The binder covered a patch of a bacterial globin where loops run alongside helices, with aromatic and methionine side chains at its centre and charged and polar residues around the rim. All structures and outcomes described here were computed from a model, so they are plausible predictions that no measurement has checked.

Target sequence: MNFSTLNLVATPGTLGTKPDVSKPNPDFLTQLTEEGFRELISEHYELLKDSDISQLFPTQDPQEFADAKKHAADFMIQICGGPKYFNESRGAPMMGKRHAPFRIDEYARQRWLECYAMLLPSLSPKVSNENIQSYWNYLNVFSQWMVNTPTQQ

Starting minibinder, 91 residues: SSQEAKEDMLYAVDDGFELGLSFKDFLDLVEDNLFKNYPGVDKKAIRDVISDAREKIKAKNGGLPKRQFEIKLFEFLKEVFSENDEVFKLQ

In the starting design, binder helix 1 lay against the target loop from P93 to K97 and the hydrophobic surface formed by F75, F142, W145 and M146. Helix 2 covered target G91 to P93 and paired acidic side chains with K23 and K84, while helix 4 reached target D20. Each mutant was compared with the parent sequence, meaning the best design up to that point.

## Mutant 1: L21I

L21I, in a binder loop, came out behind in the prediction. Leucine had only grazed target K23, and isoleucine brushed K23 and I79. Such faint contacts did not explain the loss, although a side chain that branches next to the backbone may have suited the loop less well.

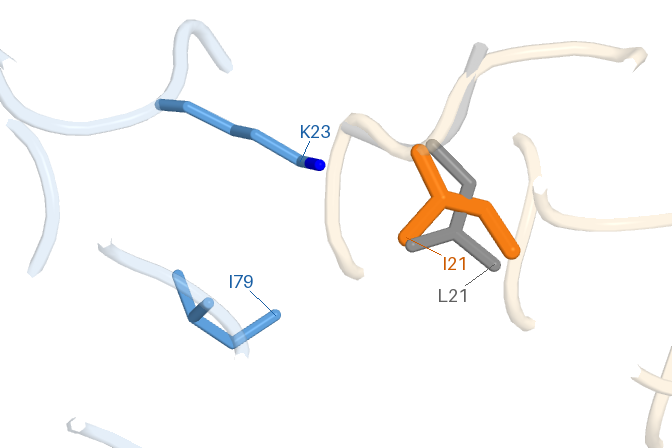
L21I near target K23 and I79, with the old side chain in gray, the new one in orange and target residues in blue. Dashes in these pictures mark polar contacts in a single prediction; some don't hold up in repeat predictions, and the text doesn't count them.

## Mutant 2: L19F

The helix 1 replacement L19F was predicted to diminish binding. Leucine had nestled among target F75, P93, M95 and F142, with its backbone hydrogen-bonded to Y138. Phenylalanine kept only F75 and F142, and the binder sat differently. The rigid ring was probably too bulky for this hydrophobic site.

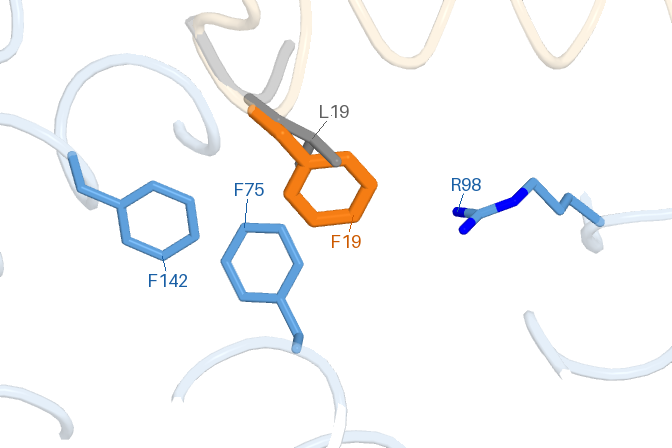
L19F with target F75, R98 and F142, the old binder overlaid on the new pose.

## Mutant 3: D15E

With D15E, the design fell far behind in the prediction. The helix 1 aspartate had rested against target P93 and hydrogen-bonded to the backbone of M94 and M95. The glutamate version could not be placed reliably. Since the charge was unchanged, the extra methylene likely carried the carboxylate beyond the position those backbone bonds required.

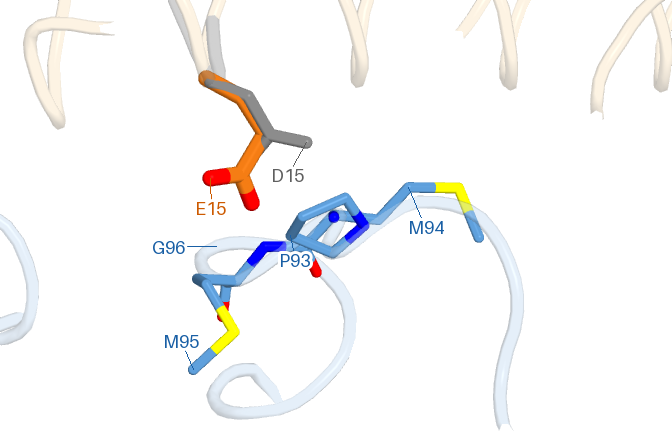
D15E laid onto the earlier pose, beside target P93, M94, M95 and G96.

## Mutant 4: D25Y

A large drop in predicted binding followed D25Y, in helix 2. Aspartate had formed a salt bridge with target K23, and with tyrosine the model found no dependable arrangement. The lost charge, the added bulk or both could have been responsible.

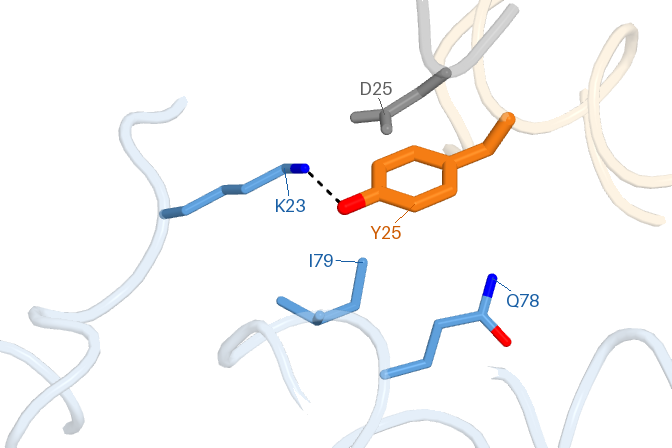
D25Y with target K23, Q78 and I79.

## Mutant 5: I71N

I71N, in helix 4, came out about level in the prediction and was not kept. Isoleucine had leaned on target D20, whereas asparagine only skimmed target K18 and W145 in a different binding arrangement. Because the binder had moved, the tie said little about the value of the original contact.

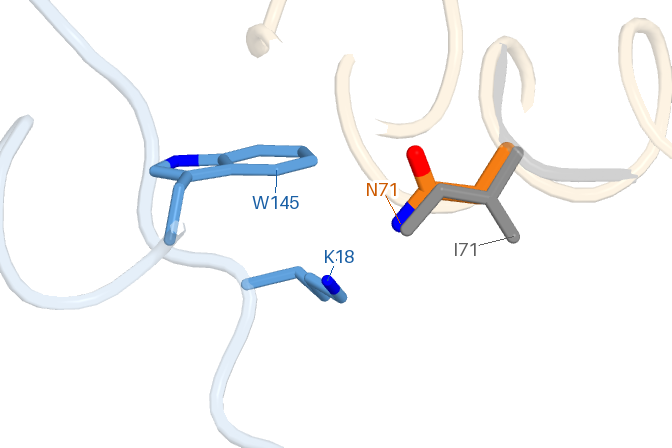
I71N with target K18 and W145, the old binder overlaid on the new pose.

## Mutant 6: L21K

L21K was predicted to diminish binding sharply. The loop leucine had lain just within reach of target K23, and the lysine mutant had no trustworthy placement. Repulsion between the lysines was one possible cause, and the cost of putting any charge in a partly nonpolar spot was another.

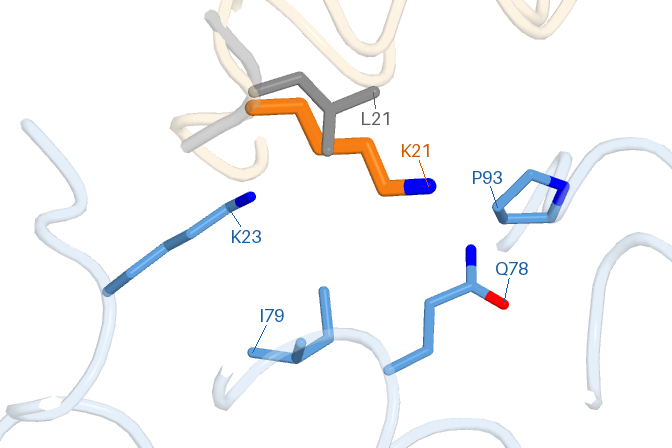
L21K laid onto the earlier pose, near target K23, Q78, I79 and P93.

## Mutant 7: D8M

Predicted binding was roughly unchanged by D8M, and the parent sequence stayed. The helix 1 aspartate had touched target M94 and formed a salt bridge with K97. Methionine instead lay against target G91, with the binder repositioned. The new arrangement may have made up for the lost charge pair.

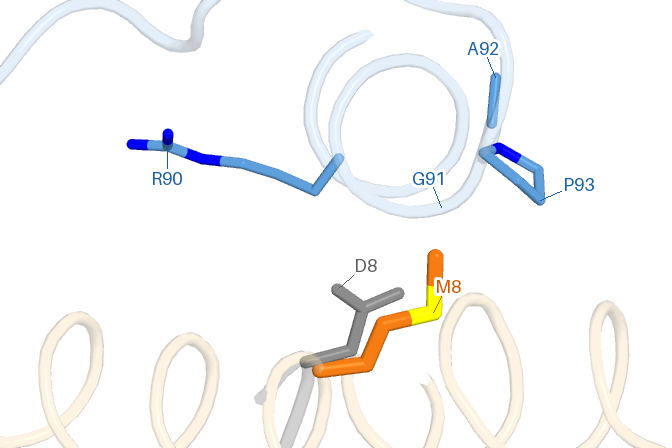
D8M with target R90, G91, A92 and P93, the old binder overlaid on the new pose.

## Mutant 8: Y11R

Y11R finished about even with the parent sequence in the prediction and was set aside. The helix 1 tyrosine had lain across target M94 and K97, while arginine made only glancing contact with R90. As the binder shifted, its D8 left target M94 and K97, and its D15 stopped resting on P93. In exchange, binder D15 formed a salt bridge with target R98, and binder L29 met N87 and R90. These gains and losses appeared to cancel.

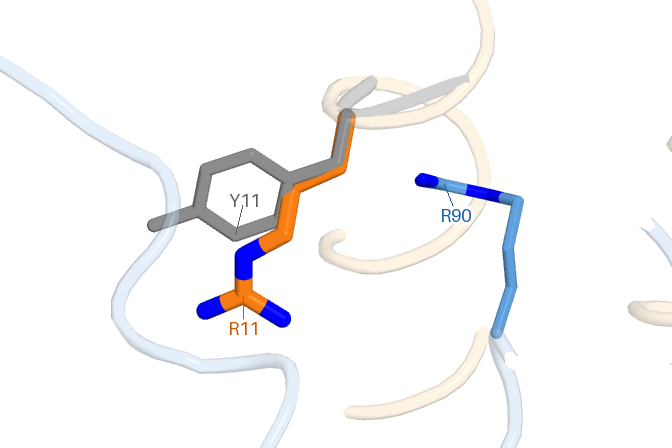
Y11R with target R90, the old binder overlaid on the new pose.

## Mutant 9: Y11D

Y11D made little difference to predicted binding and was not carried forward. In place of the tyrosine's contacts with target M94 and K97, aspartate touched and hydrogen-bonded to H99 in a different pose. With either charge tolerated, the ring seemed dispensable, although neither replacement preserved the original placement.

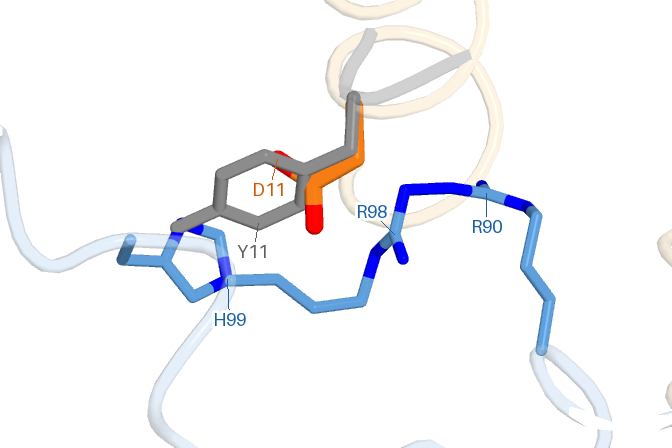
Y11D with target R90, R98 and H99, the old binder overlaid on the new pose.

## Mutant 10: L21D

The prediction put L21D far behind. An aspartate might have paired with target K23, which leucine had grazed, but no reliable complex emerged. Both charges had now cost much more than isoleucine, so repulsion from K23 could not be the whole explanation. More likely, the nonpolar character and shape of leucine supported the binder's own loop.

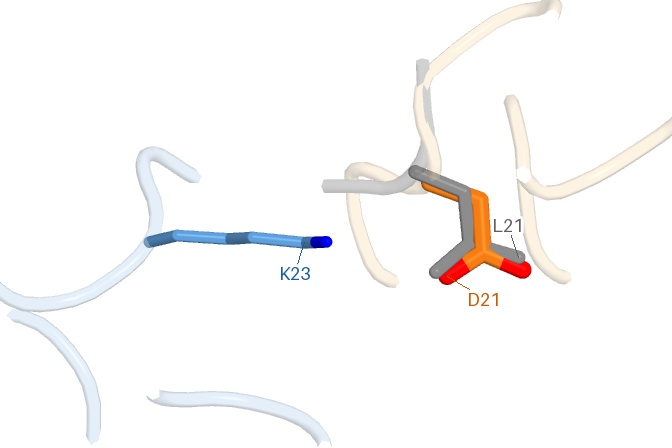
L21D laid onto the earlier pose, near target K23.

## Mutant 11: E18R

E18R, in helix 1, was predicted to diminish binding. Glutamate had rested against target W145 and M146, and with arginine the binder's position became uncertain. Arginine can stack on tryptophan, but here its greater length or reversed charge apparently outweighed any such benefit.

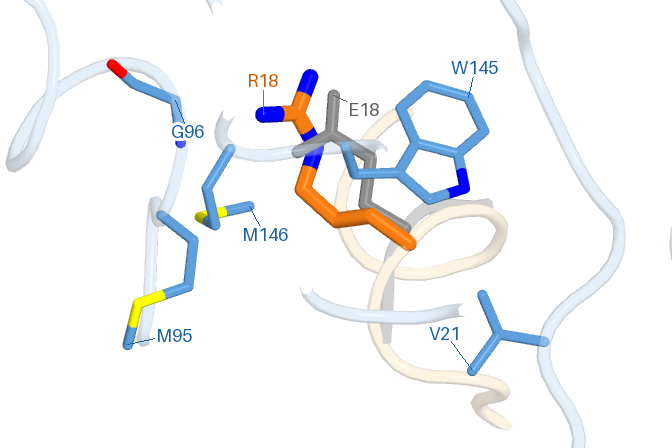
E18R with target V21, M95, G96, W145 and M146.

## Mutant 12: E18Y

E18Y came out behind in the prediction. Tyrosine retained target W145 and M146, reached M95 and F142, and hydrogen-bonded through its backbone to Y138. Binder D8 and D14 also settled against target K97 and W145, respectively. However, binder L19 lost M95 and its own backbone bond to Y138, and binder Y11 lost M94. The ring seemed to gain contacts at its neighbour's expense. Like arginine, it was larger than glutamate and lacked the negative charge, and either feature may have mattered.

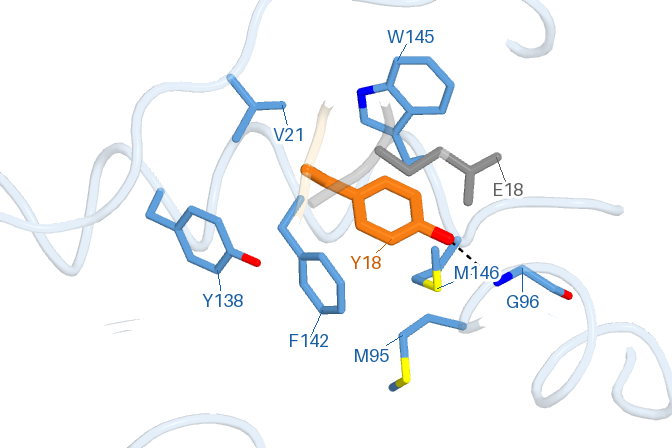
E18Y with target M95, Y138, F142, W145 and M146.

## Mutant 13: D28E

The helix 2 replacement D28E left predicted binding about where it was, so aspartate was retained. Both acids formed a salt bridge with target K84. A flexible lysine could presumably adjust to the added length, which the backbone partners of binder D15 could not.

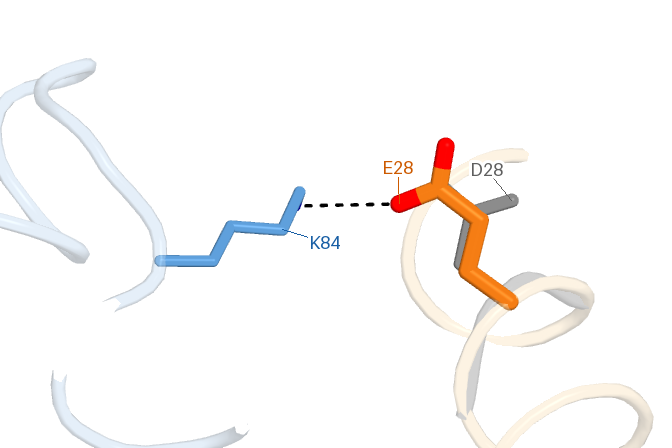
D28E with target K84.

## Mutant 14: L29N

L29N was predicted to boost binding greatly, and this mutant became the parent sequence. The helix 2 leucine had covered target A92 and P93. Asparagine stayed against A92, gave up P93 and made a hydrogen bond to N87. A compact amide with a polar partner probably suited this edge of the site better than a hydrocarbon side chain.

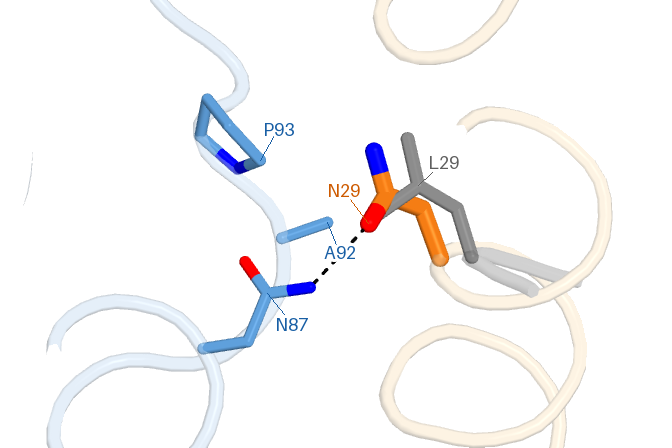
L29N with target N87, A92 and P93.

## Mutant 15: L19F

L19F, now made in the parent sequence carrying N29, came out far behind in the prediction. Leucine had fitted against target F75, P93, M95 and F142 and made the backbone bond to Y138, whereas phenylalanine left the model without a convincing placement. A loss in both backgrounds supported the inference that the site had too little room for the ring.

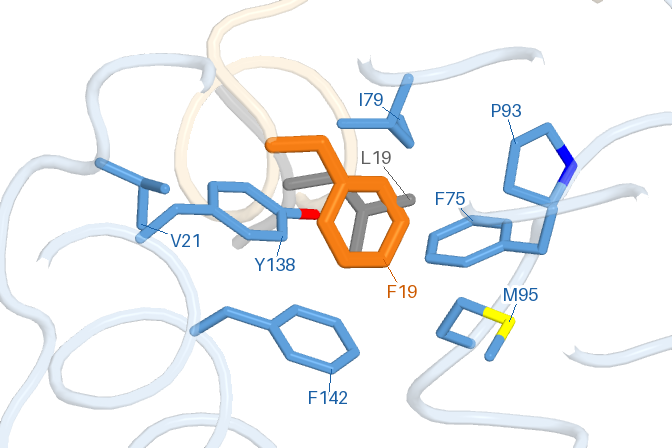
L19F with target F75, P93, M95, Y138 and F142.

## Mutant 16: E75K

E75K came out ahead in the prediction and was kept alongside L29N. The helix 4 glutamate had made no consistent contact with the target, whereas lysine formed a salt bridge with D20. Binder R67 traded its own salt bridge with D20 for a hydrogen bond to the backbone of target V21. Binder I71 gained contact with D20, as in the starting design, and binder E18 lost M146. The lysine likely helped by complementing the target's negative charge and freeing the arginine to bond elsewhere.

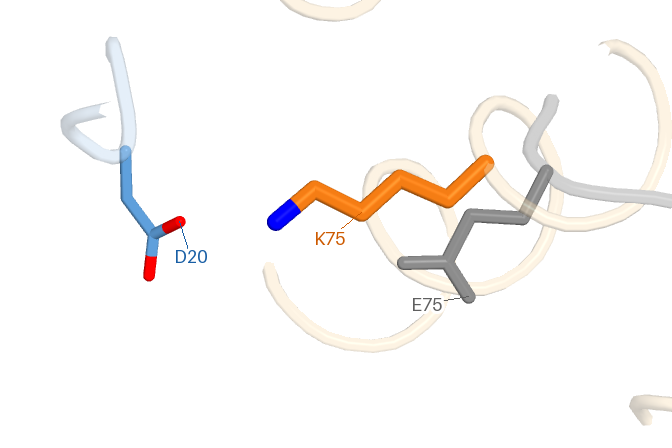
E75K with target D20.

## The final design

The best design overall was L29N+E75K. It came out far ahead of the start in the prediction, and its interface was modelled with confidence.

Final sequence: SSQEAKEDMLYAVDDGFELGLSFKDFLDNVEDNLFKNYPGVDKKAIRDVISDAREKIKAKNGGLPKRQFEIKLFKFLKEVFSENDEVFKLQ

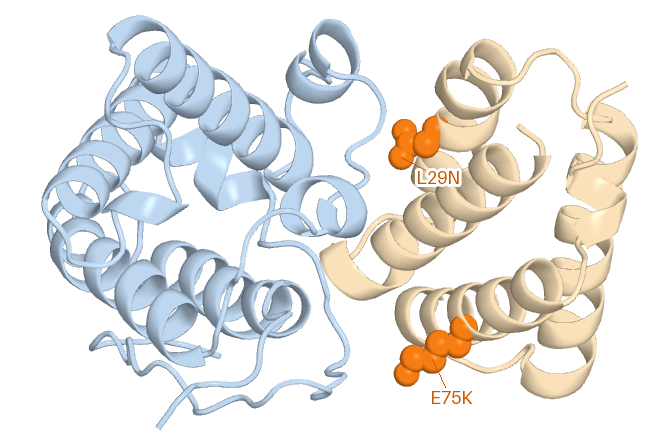
The whole final complex, with the target in pale blue, the binder in pale orange and the side chains of L29N+E75K as orange spheres.

## What this target wanted from a binder

At the centre of the interface, the predictions favored closely fitted side chains on helix 1. Binder position 15 called for a short aspartate to meet the backbone of target M94 and M95, and position 19 for a leucine among F75, P93, M95 and F142. Binder E18 lay against target W145, beside the untested F17, and did better than either larger alternative. Leucine was also preferred at loop position 21, despite its slight contact.

Around the rim, the predictions favored matching polar partners: asparagine at binder position 29 for target N87, lysine at 75 for target D20, aspartate at 25 for target K23, and either acid at 28 for target K84. Binder positions 8, 11 and 71 tolerated the replacements tried, but the pose moved with no predicted gain.

The changes to avoid were a longer acid at binder position 15, phenylalanine at 19, arginine or tyrosine at 18, tyrosine at 25, and isoleucine or especially a charge of either sign at 21.